# Side-chain recognition between a minibinder and Xanthomonas glucokinase

The target was glucokinase from Xanthomonas.

Target sequence: MTAPSKPVLVADIGGTNARFALADVDASVPLLDDTSREFAVVDFGSLGEAARYYLDQIGVQATQGVFAVAGRVDGDEARITNHPWVISRSRTASMLGFSSLHLINDFAAQAMAISLLRPQST

Starting minibinder: LSKEEVRMIGLIFLALGPKDLEDMSAEELKERRNKMIEALKREGVENYEELKKRVEKIFDKLIKERQ

The two are predicted to dock like this:
Amino acid sequence: MTAPSKPVLVADIGGTNARFALADVDASVPLLDDTSREFAVVDFGSLGEAARYYLDQIGVQATQGVFAVAGRVDGDEARITNHPWVISRSRTASMLGFSSLHLINDFAAQAMAISLLRPQST
Amino acid sequence: LSKEEVRMIGLIFLALGPKDLEDMSAEELKERRNKMIEALKREGVENYEELKKRVEKIFDKLIKERQ
């Protein structure tokens, strides 16, 4: 049996829109092309519902997620000003059946991404 | 967060694509740099000082390019 990489559900959650995509961190191109979808936050009652809808639409099983949130992440919860969703890491992971879910601030995620660029090469 | 988790997250969001840095003025870039460093510190990552220096170097170059 081959031990293939498992896709990671990626999200970028803003105040008005949520963007989902899939990543395979063991692949040479970690983000899977043409899997990116963007949804209006108002169309869903929760982050978990939006994520479930995306996974059903894409037809892919995932057990891990990394969600960047445009707001403060404080322990199990994330808060976005004037945002309808109540965001909880544990409730979202439970709803999706995920074994791993990271909630992180979007600026922190961007900082981690930018830190991988080579300062001398740019 | 561990150094390995930070690297994984960085690779994912680097591939997802930058948001709006290309359209920013030097002043907007300075503000965004400060917000990123503050957010990174709040995450409590293991290698914060290393990451902070890398972020600063990249932004300082971008800011210089804007004049």

All structures and binding outcomes described here were computed, and none was measured in an experiment.

## Design 1

The replacements L11Q/K19M/M36L/K57Q left predicted binding essentially unchanged. In the binder's first helix, Gln11 met target Leu116 as leucine had. Met19, in the following loop, added target Ile114 to its contact with Gln110, while Leu36 in the second helix lost Ile114. Gln57 in the third helix only grazed target Pro119. Gains and losses may have cancelled, and the starting sequence remained the working design.

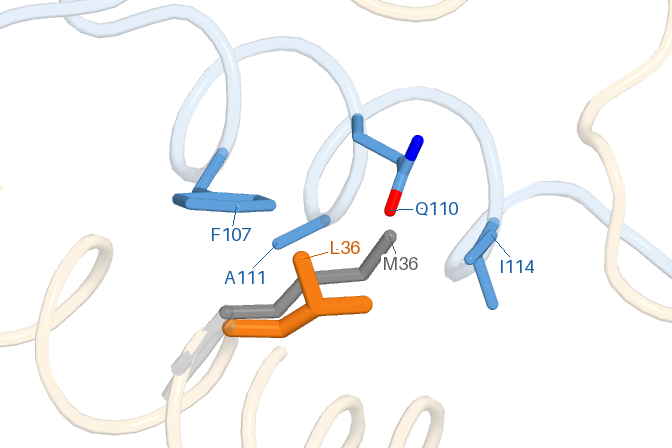
M36L beside target Phe107, Gln110, Ala111 and Ile114, with the old side chain gray, the new one orange and target residues blue. The close-ups each come from a single predicted structure, whose polar contacts are dashed; the text goes by what most predictions agree on, which may be fewer bonds.

## Design 2

With L11K/L21F/R32H/V55T, the modelled interface held about level. Lys11 still lay against target Leu116, presumably through its hydrocarbon stem, and loop residue 21 stayed peripheral. His32 in the second helix kept target Phe107 and added a hydrogen bond to Gln110, while position 55 in the third helix traded target Ala111 for Ile114. The new bond brought no net advantage, and the set was dropped.

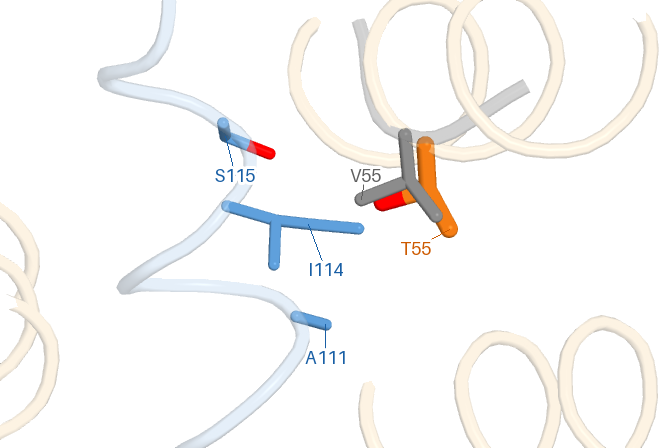
V55T near target Ala111, Ile114 and Ser115.

## Design 3

K19Q/I58L made no appreciable difference to predicted binding. Leu58 in the third helix retained target Ile114 but lost Leu117 and Pro119, which isoleucine had reached. Binder Gln19 and Val55 both picked up Ile114, perhaps compensating. The working design stayed as it was.

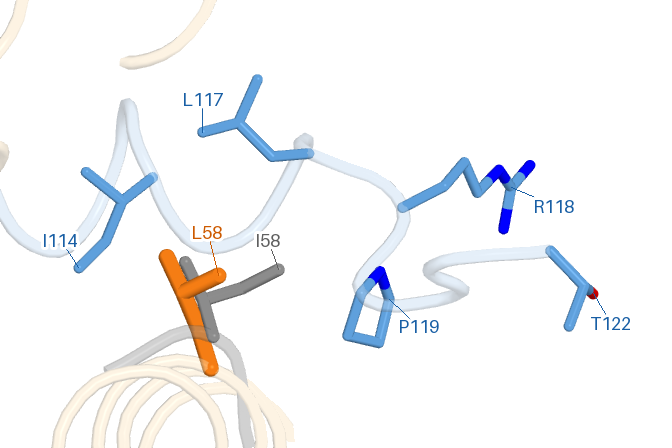
I58L with target Ile114, Leu117 and Pro119.

## Design 4

The L1M/K19N design was predicted to bind more tightly. At the binder's N-terminus, leucine had only skimmed target His102, Ile104 and Met112, whereas the flexible methionine settled against Met112. Asn19 gave up the lysine's contact with target Gln110. The new nonpolar contact was a plausible benefit, but neither replacement was tested alone. Both entered the working design.

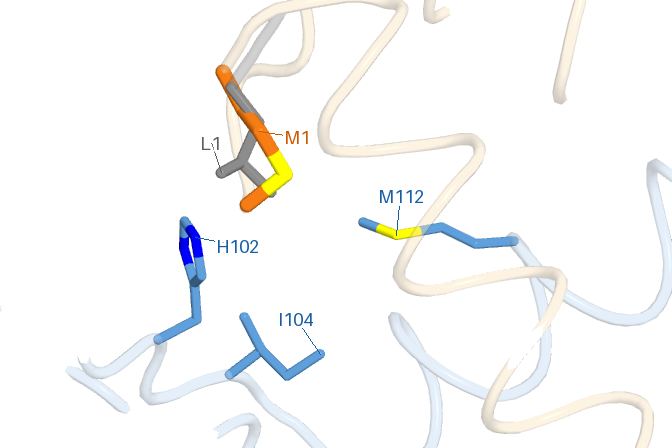
L1M near target His102, Ile104 and Met112.

## Design 5

Under F13L/R42W, the modelled interface deteriorated sharply. Phe13 in the first helix had bridged target Val10, Ala68 and Ala109, and the smaller leucine found no lasting partner. Trp42 in the second helix lay against target Arg72, removing a close pairing of positive charges. The binder nevertheless shifted, and its Ile9 lost target Ile104 and Met112. Loss of the aromatic anchor was a likely cause, although the tryptophan could have contributed. The pair was discarded.

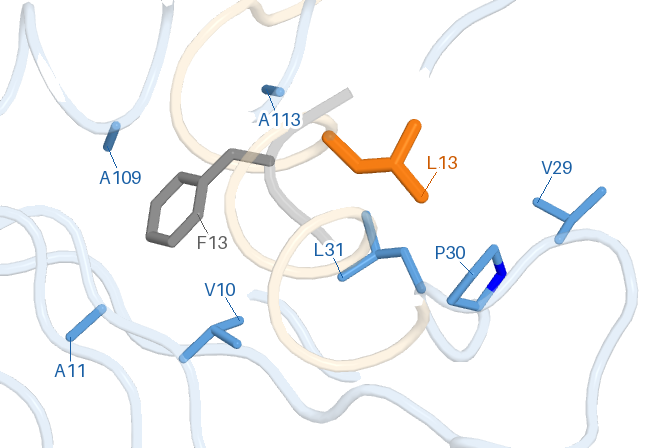
F13L among target Val10, Ala109 and Ala113.

## Design 6

A39T/R54L was predicted to impair binding severely. Ala39 in the second helix had fitted against target Phe107 and Ala108, and Arg54 in the third against Ser115. The variant could not be placed reliably on the target, so its contacts offered no explanation. A branched threonine may have crowded a space suited to a methyl group, or leucine may have been a poor neighbour for the serine. Neither was kept.

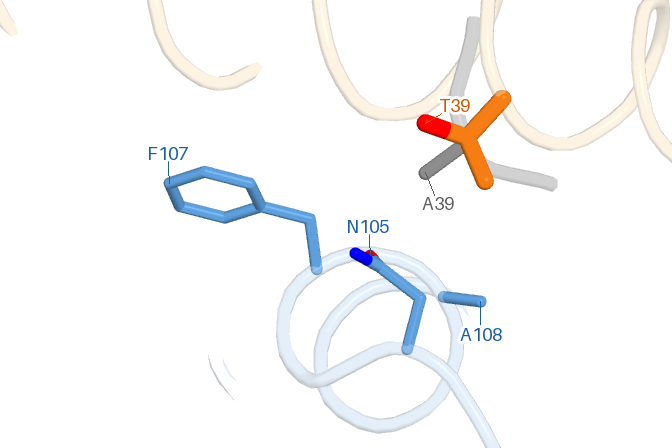
A39T laid onto the working design's pose, beside target Asn105, Phe107 and Ala108.

## Design 7

After M1Q/L40V, predicted binding was about the same. Gln1 left target Met112 and merely brushed His102, suggesting that the terminal methionine was not essential. Val40 in the second helix preserved both of the leucine's target partners, Ala111 and Met112, so a smaller nonpolar side chain appeared adequate there. The working design retained Met1 and Leu40.

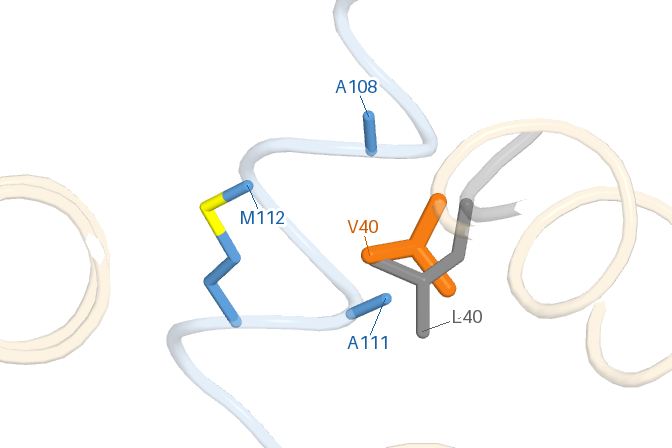
L40V facing target Ala108, Ala111 and Met112.

## Design 8

The single replacement R42N had little effect on the modelled interface. Neutral asparagine ended the close approach between binder Arg42 and target Arg72 but made no persistent contact of its own. The apparent repulsion therefore seemed to cost little, and Arg42 stayed.

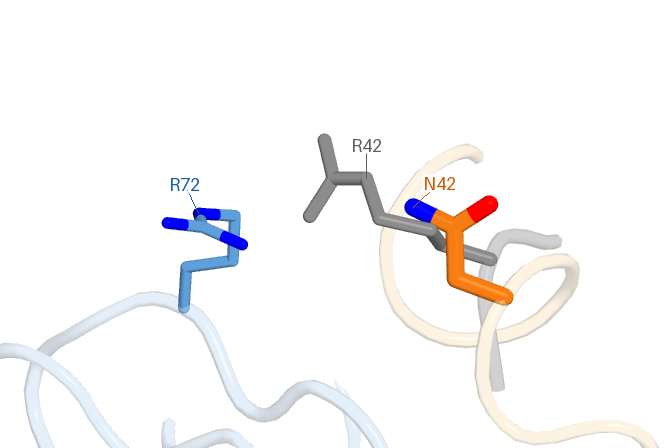
R42N opposite target Arg72.

## Design 9

I9W/M36N was predicted to diminish binding. Ile9 in the first helix had nestled among target Val66, Ile104, Ala109 and Met112, but the bulky tryptophan lay instead against Ala23, Asp24 and Val25 as the binder moved. In the second helix, the shorter, polar Asn36 kept target Gln110 and Ala111 but lost Phe107 and Ile114. Either disruption of nonpolar packing could have been responsible, and both replacements were rejected.

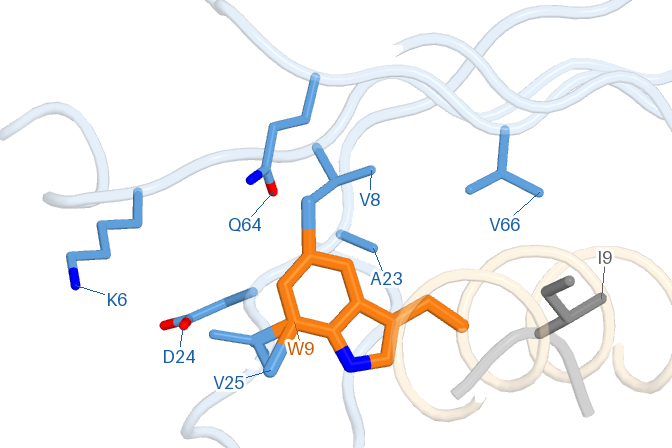
I9W with target Ala23, Asp24, Val25 and Val66.

## Design 10

With G10R/P18N/R32H/K35R, predicted binding was greatly reduced. Gly10 in the first helix had sat just clear of target Met112, Ala113 and Leu116, and arginine gained no firm contact there. Asn18 loosened the loop's hold on target Gln110. In the second helix, His32 and Arg35 both kept target Phe107, and His32 again hydrogen-bonded to Gln110.

The binder shifted, separating its Val6, Ile9 and Leu11 from target Met112, Val66 and Leu116, respectively. Since R32H had been tolerated in design 2, a long, charged side chain wedged into the glycine's place was a reasonable, unproven suspect. The working design was retained.

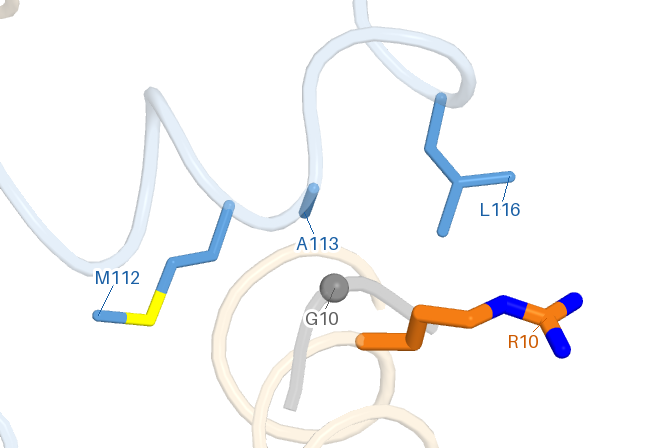
G10R beside target Met112, Ala113 and Leu116.

## Design 11

The modelled interface improved with L16F/K57R/I58V/K61E. At the end of the first helix, Leu16 had touched target Arg19 and Leu31. Phenylalanine kept both and spread across the target's strands to Val10, Ala11, Asp12, Phe20 and Ala21, while its backbone hydrogen-bonded to Arg19.

In the third helix, Arg57 and Glu61 made no stable target contacts, and Val58 kept only Ile114. This pattern pointed to the aromatic ring as the source of the gain, without isolating it. All four replacements were carried forward.

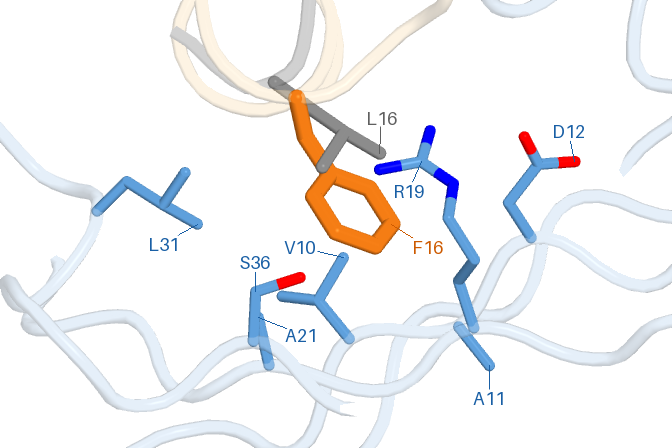
L16F over target Val10, Ala11, Asp12, Arg19, Ala21 and Leu31.

## Design 12

F16W, made alone, was predicted to boost binding. Tryptophan met the same target residues as phenylalanine, although the backbone hydrogen bond to Arg19 disappeared. Along the same helix, binder Met8 and Leu11 gained target Pro30, and Phe13 gained Val66. The larger ring probably covered the strand surface more fully and seated the helix more closely. Trp16 joined the working design.

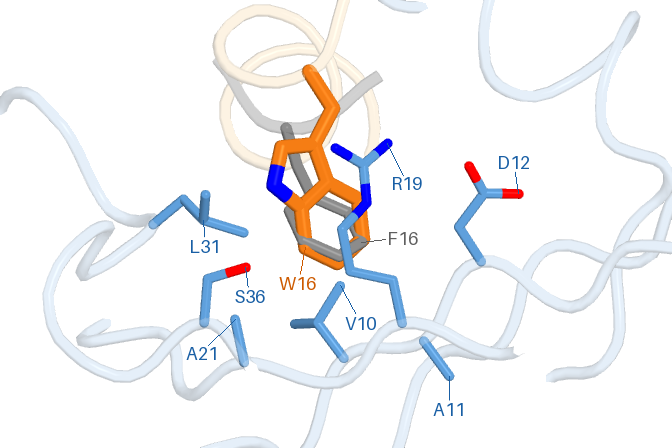
F16W against target Val10, Ala11, Asp12, Arg19, Ala21 and Leu31.

## Design 13

The I9V/E22R/L40R/E65I design was predicted to bind far more weakly. No dependable placement emerged, so only the former contacts gave clues. Glu22 in the loop and Glu65 in the third helix had not engaged the target. Ile9, however, had met target Val66, Ile104 and Met112, and Leu40 had covered Ala111 and Met112. Shortening the first and putting a charge on the second may have undermined both sides of the packing around Met112. Nothing was adopted.

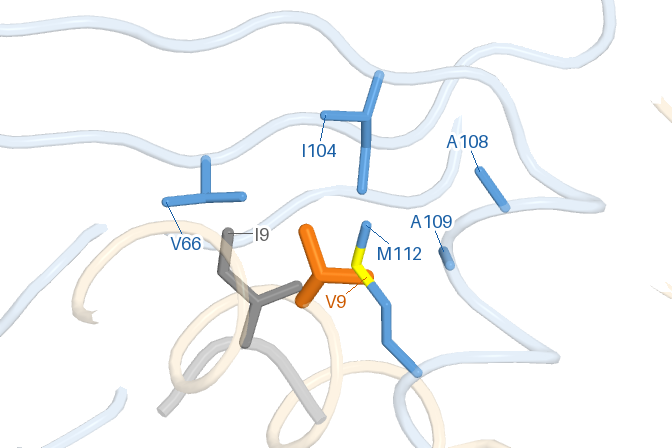
I9V near target Val66, Ile104 and Met112.

## Design 14

Predicted binding was effectively unchanged by E43M. Glu43 in the second helix had rested on target Ile104 and Ala108 and accepted a hydrogen bond from the backbone of Asn105. Methionine lost that bond, kept the packing and added target Met112. The exchange of a polar interaction for a nonpolar one appeared roughly even, and Glu43 remained.

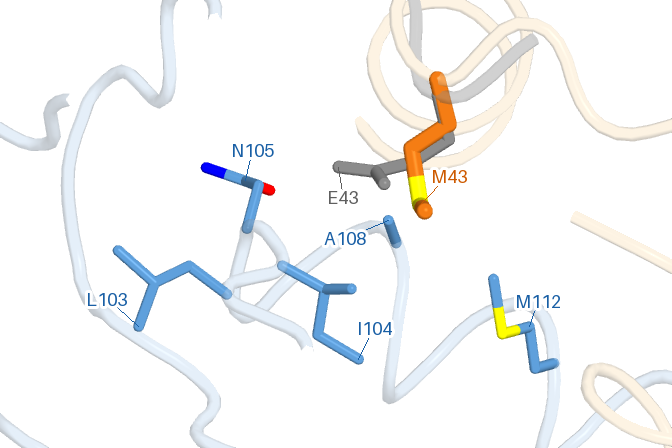
E43M beside target Ile104, Asn105, Ala108 and Met112.

## Design 15

L11V/F13P/E22S/E61D caused a large deterioration in the modelled interface. Val11 kept target Pro30 but lost Leu116. Pro13 touched target Ala109, Gln110 and Ala113, abandoning the phenylalanine's contacts with Val10, Val66 and Ala68. Ser22 stayed clear of the target, and Asp61 lost the contacts with target Pro119 and Gln120 that Glu61 had by then acquired.

Proline lacks both an aromatic ring and the backbone NH that a helix needs, making it the likeliest cause. Consistent with a disturbed first helix, binder Ile12 lost target Ala23 and Trp16 lost Leu31. The set was discarded.

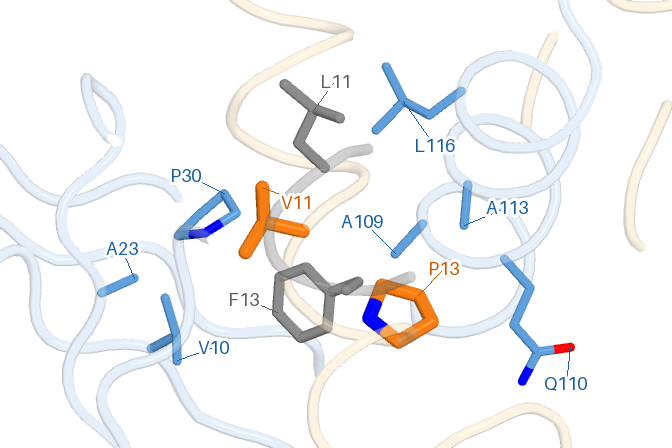
F13P/L11V with target Val10, Pro30, Ala109, Gln110, Ala113 and Leu116.

## Design 16

E65K left the modelled interface much as it was. Neither glutamate nor lysine engaged the target from this position near the binder's C-terminus, which probably explained why reversing the charge mattered so little. The working design kept Glu65.

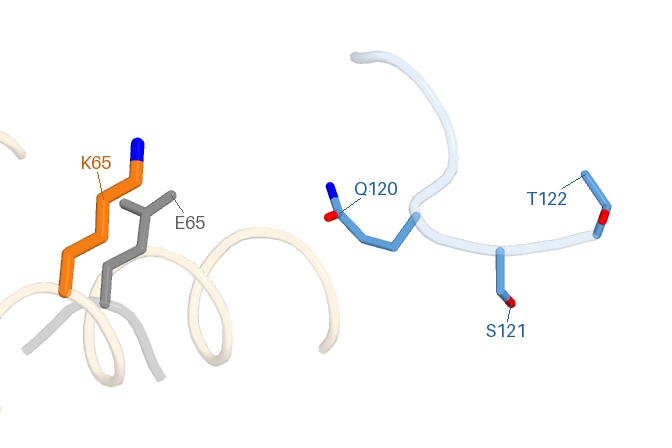
E65K with target Gln120, Ser121 and Thr122.

## Design 17

L40D on its own was predicted to impair binding greatly. Leucine had packed against target Ala111 and Met112, whereas aspartate only grazed Ala108 and Ala111. Farther away, binder Phe13 lost target Val10 and Pro18 lost Gln110. Because the smaller valine had been tolerated in design 7, the likely problem was a carboxylate, costly to strip of water, facing a nonpolar surface. Leu40 was retained.

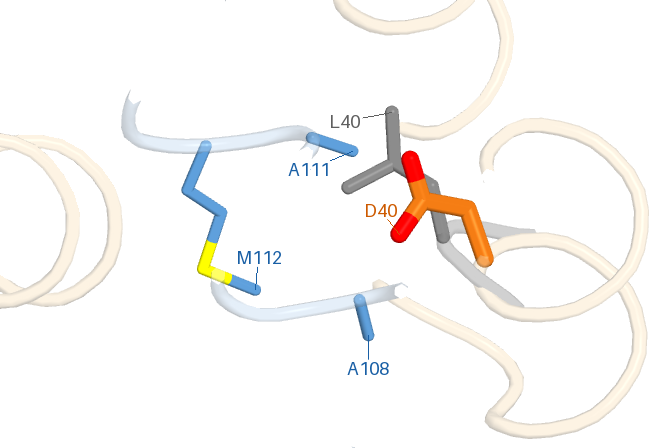
L40D facing target Ala108, Ala111 and Met112.

## What the predictions favored

Design 12 was the best overall, carrying L1M/L16W/K19N/K57R/I58V/K61E relative to the start. It was predicted to bind far more tightly than the starting minibinder, and its interface was modelled with confidence.

Final minibinder: MSKEEVRMIGLIFLAWGPNDLEDMSAEELKERRNKMIEALKREGVENYEELKKRVERVFDELIKERQ

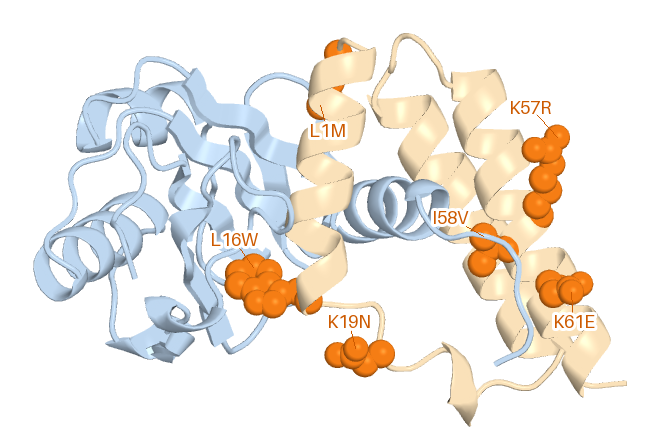
The final complex, with the target pale blue, the binder pale orange and side chains that differ from the start shown as orange spheres.

The predictions favored a largely nonpolar first helix laid across the target's strands. The clearest preference was for a large aromatic side chain at binder position 16, where tryptophan surpassed phenylalanine on the surface around target Val10, Arg19 and Leu31. Phe13 and Ile9 tied those strands to the target helix at Ala109 and Met112. Every design that altered either had reduced predicted binding, though always alongside other replacements.

The binder's second helix covered the target helix from Phe107 to Ile114. There, position 40 needed a nonpolar side chain such as leucine or valine, and position 36 accommodated methionine or leucine. Position 43 accepted either a hydrogen-bonding glutamate or a nonpolar methionine. Positions 11, 19, 32 and 57 tolerated several chemistries, and changing the charge alone at 42 or 65 gained nothing.

The firmest thing to avoid was a charge at position 40, shown directly for aspartate. On the weaker evidence of combined replacements, the predictions also argued against bulk at Gly10 or Ala39, resizing Ile9, and removing the aromatic ring at position 13.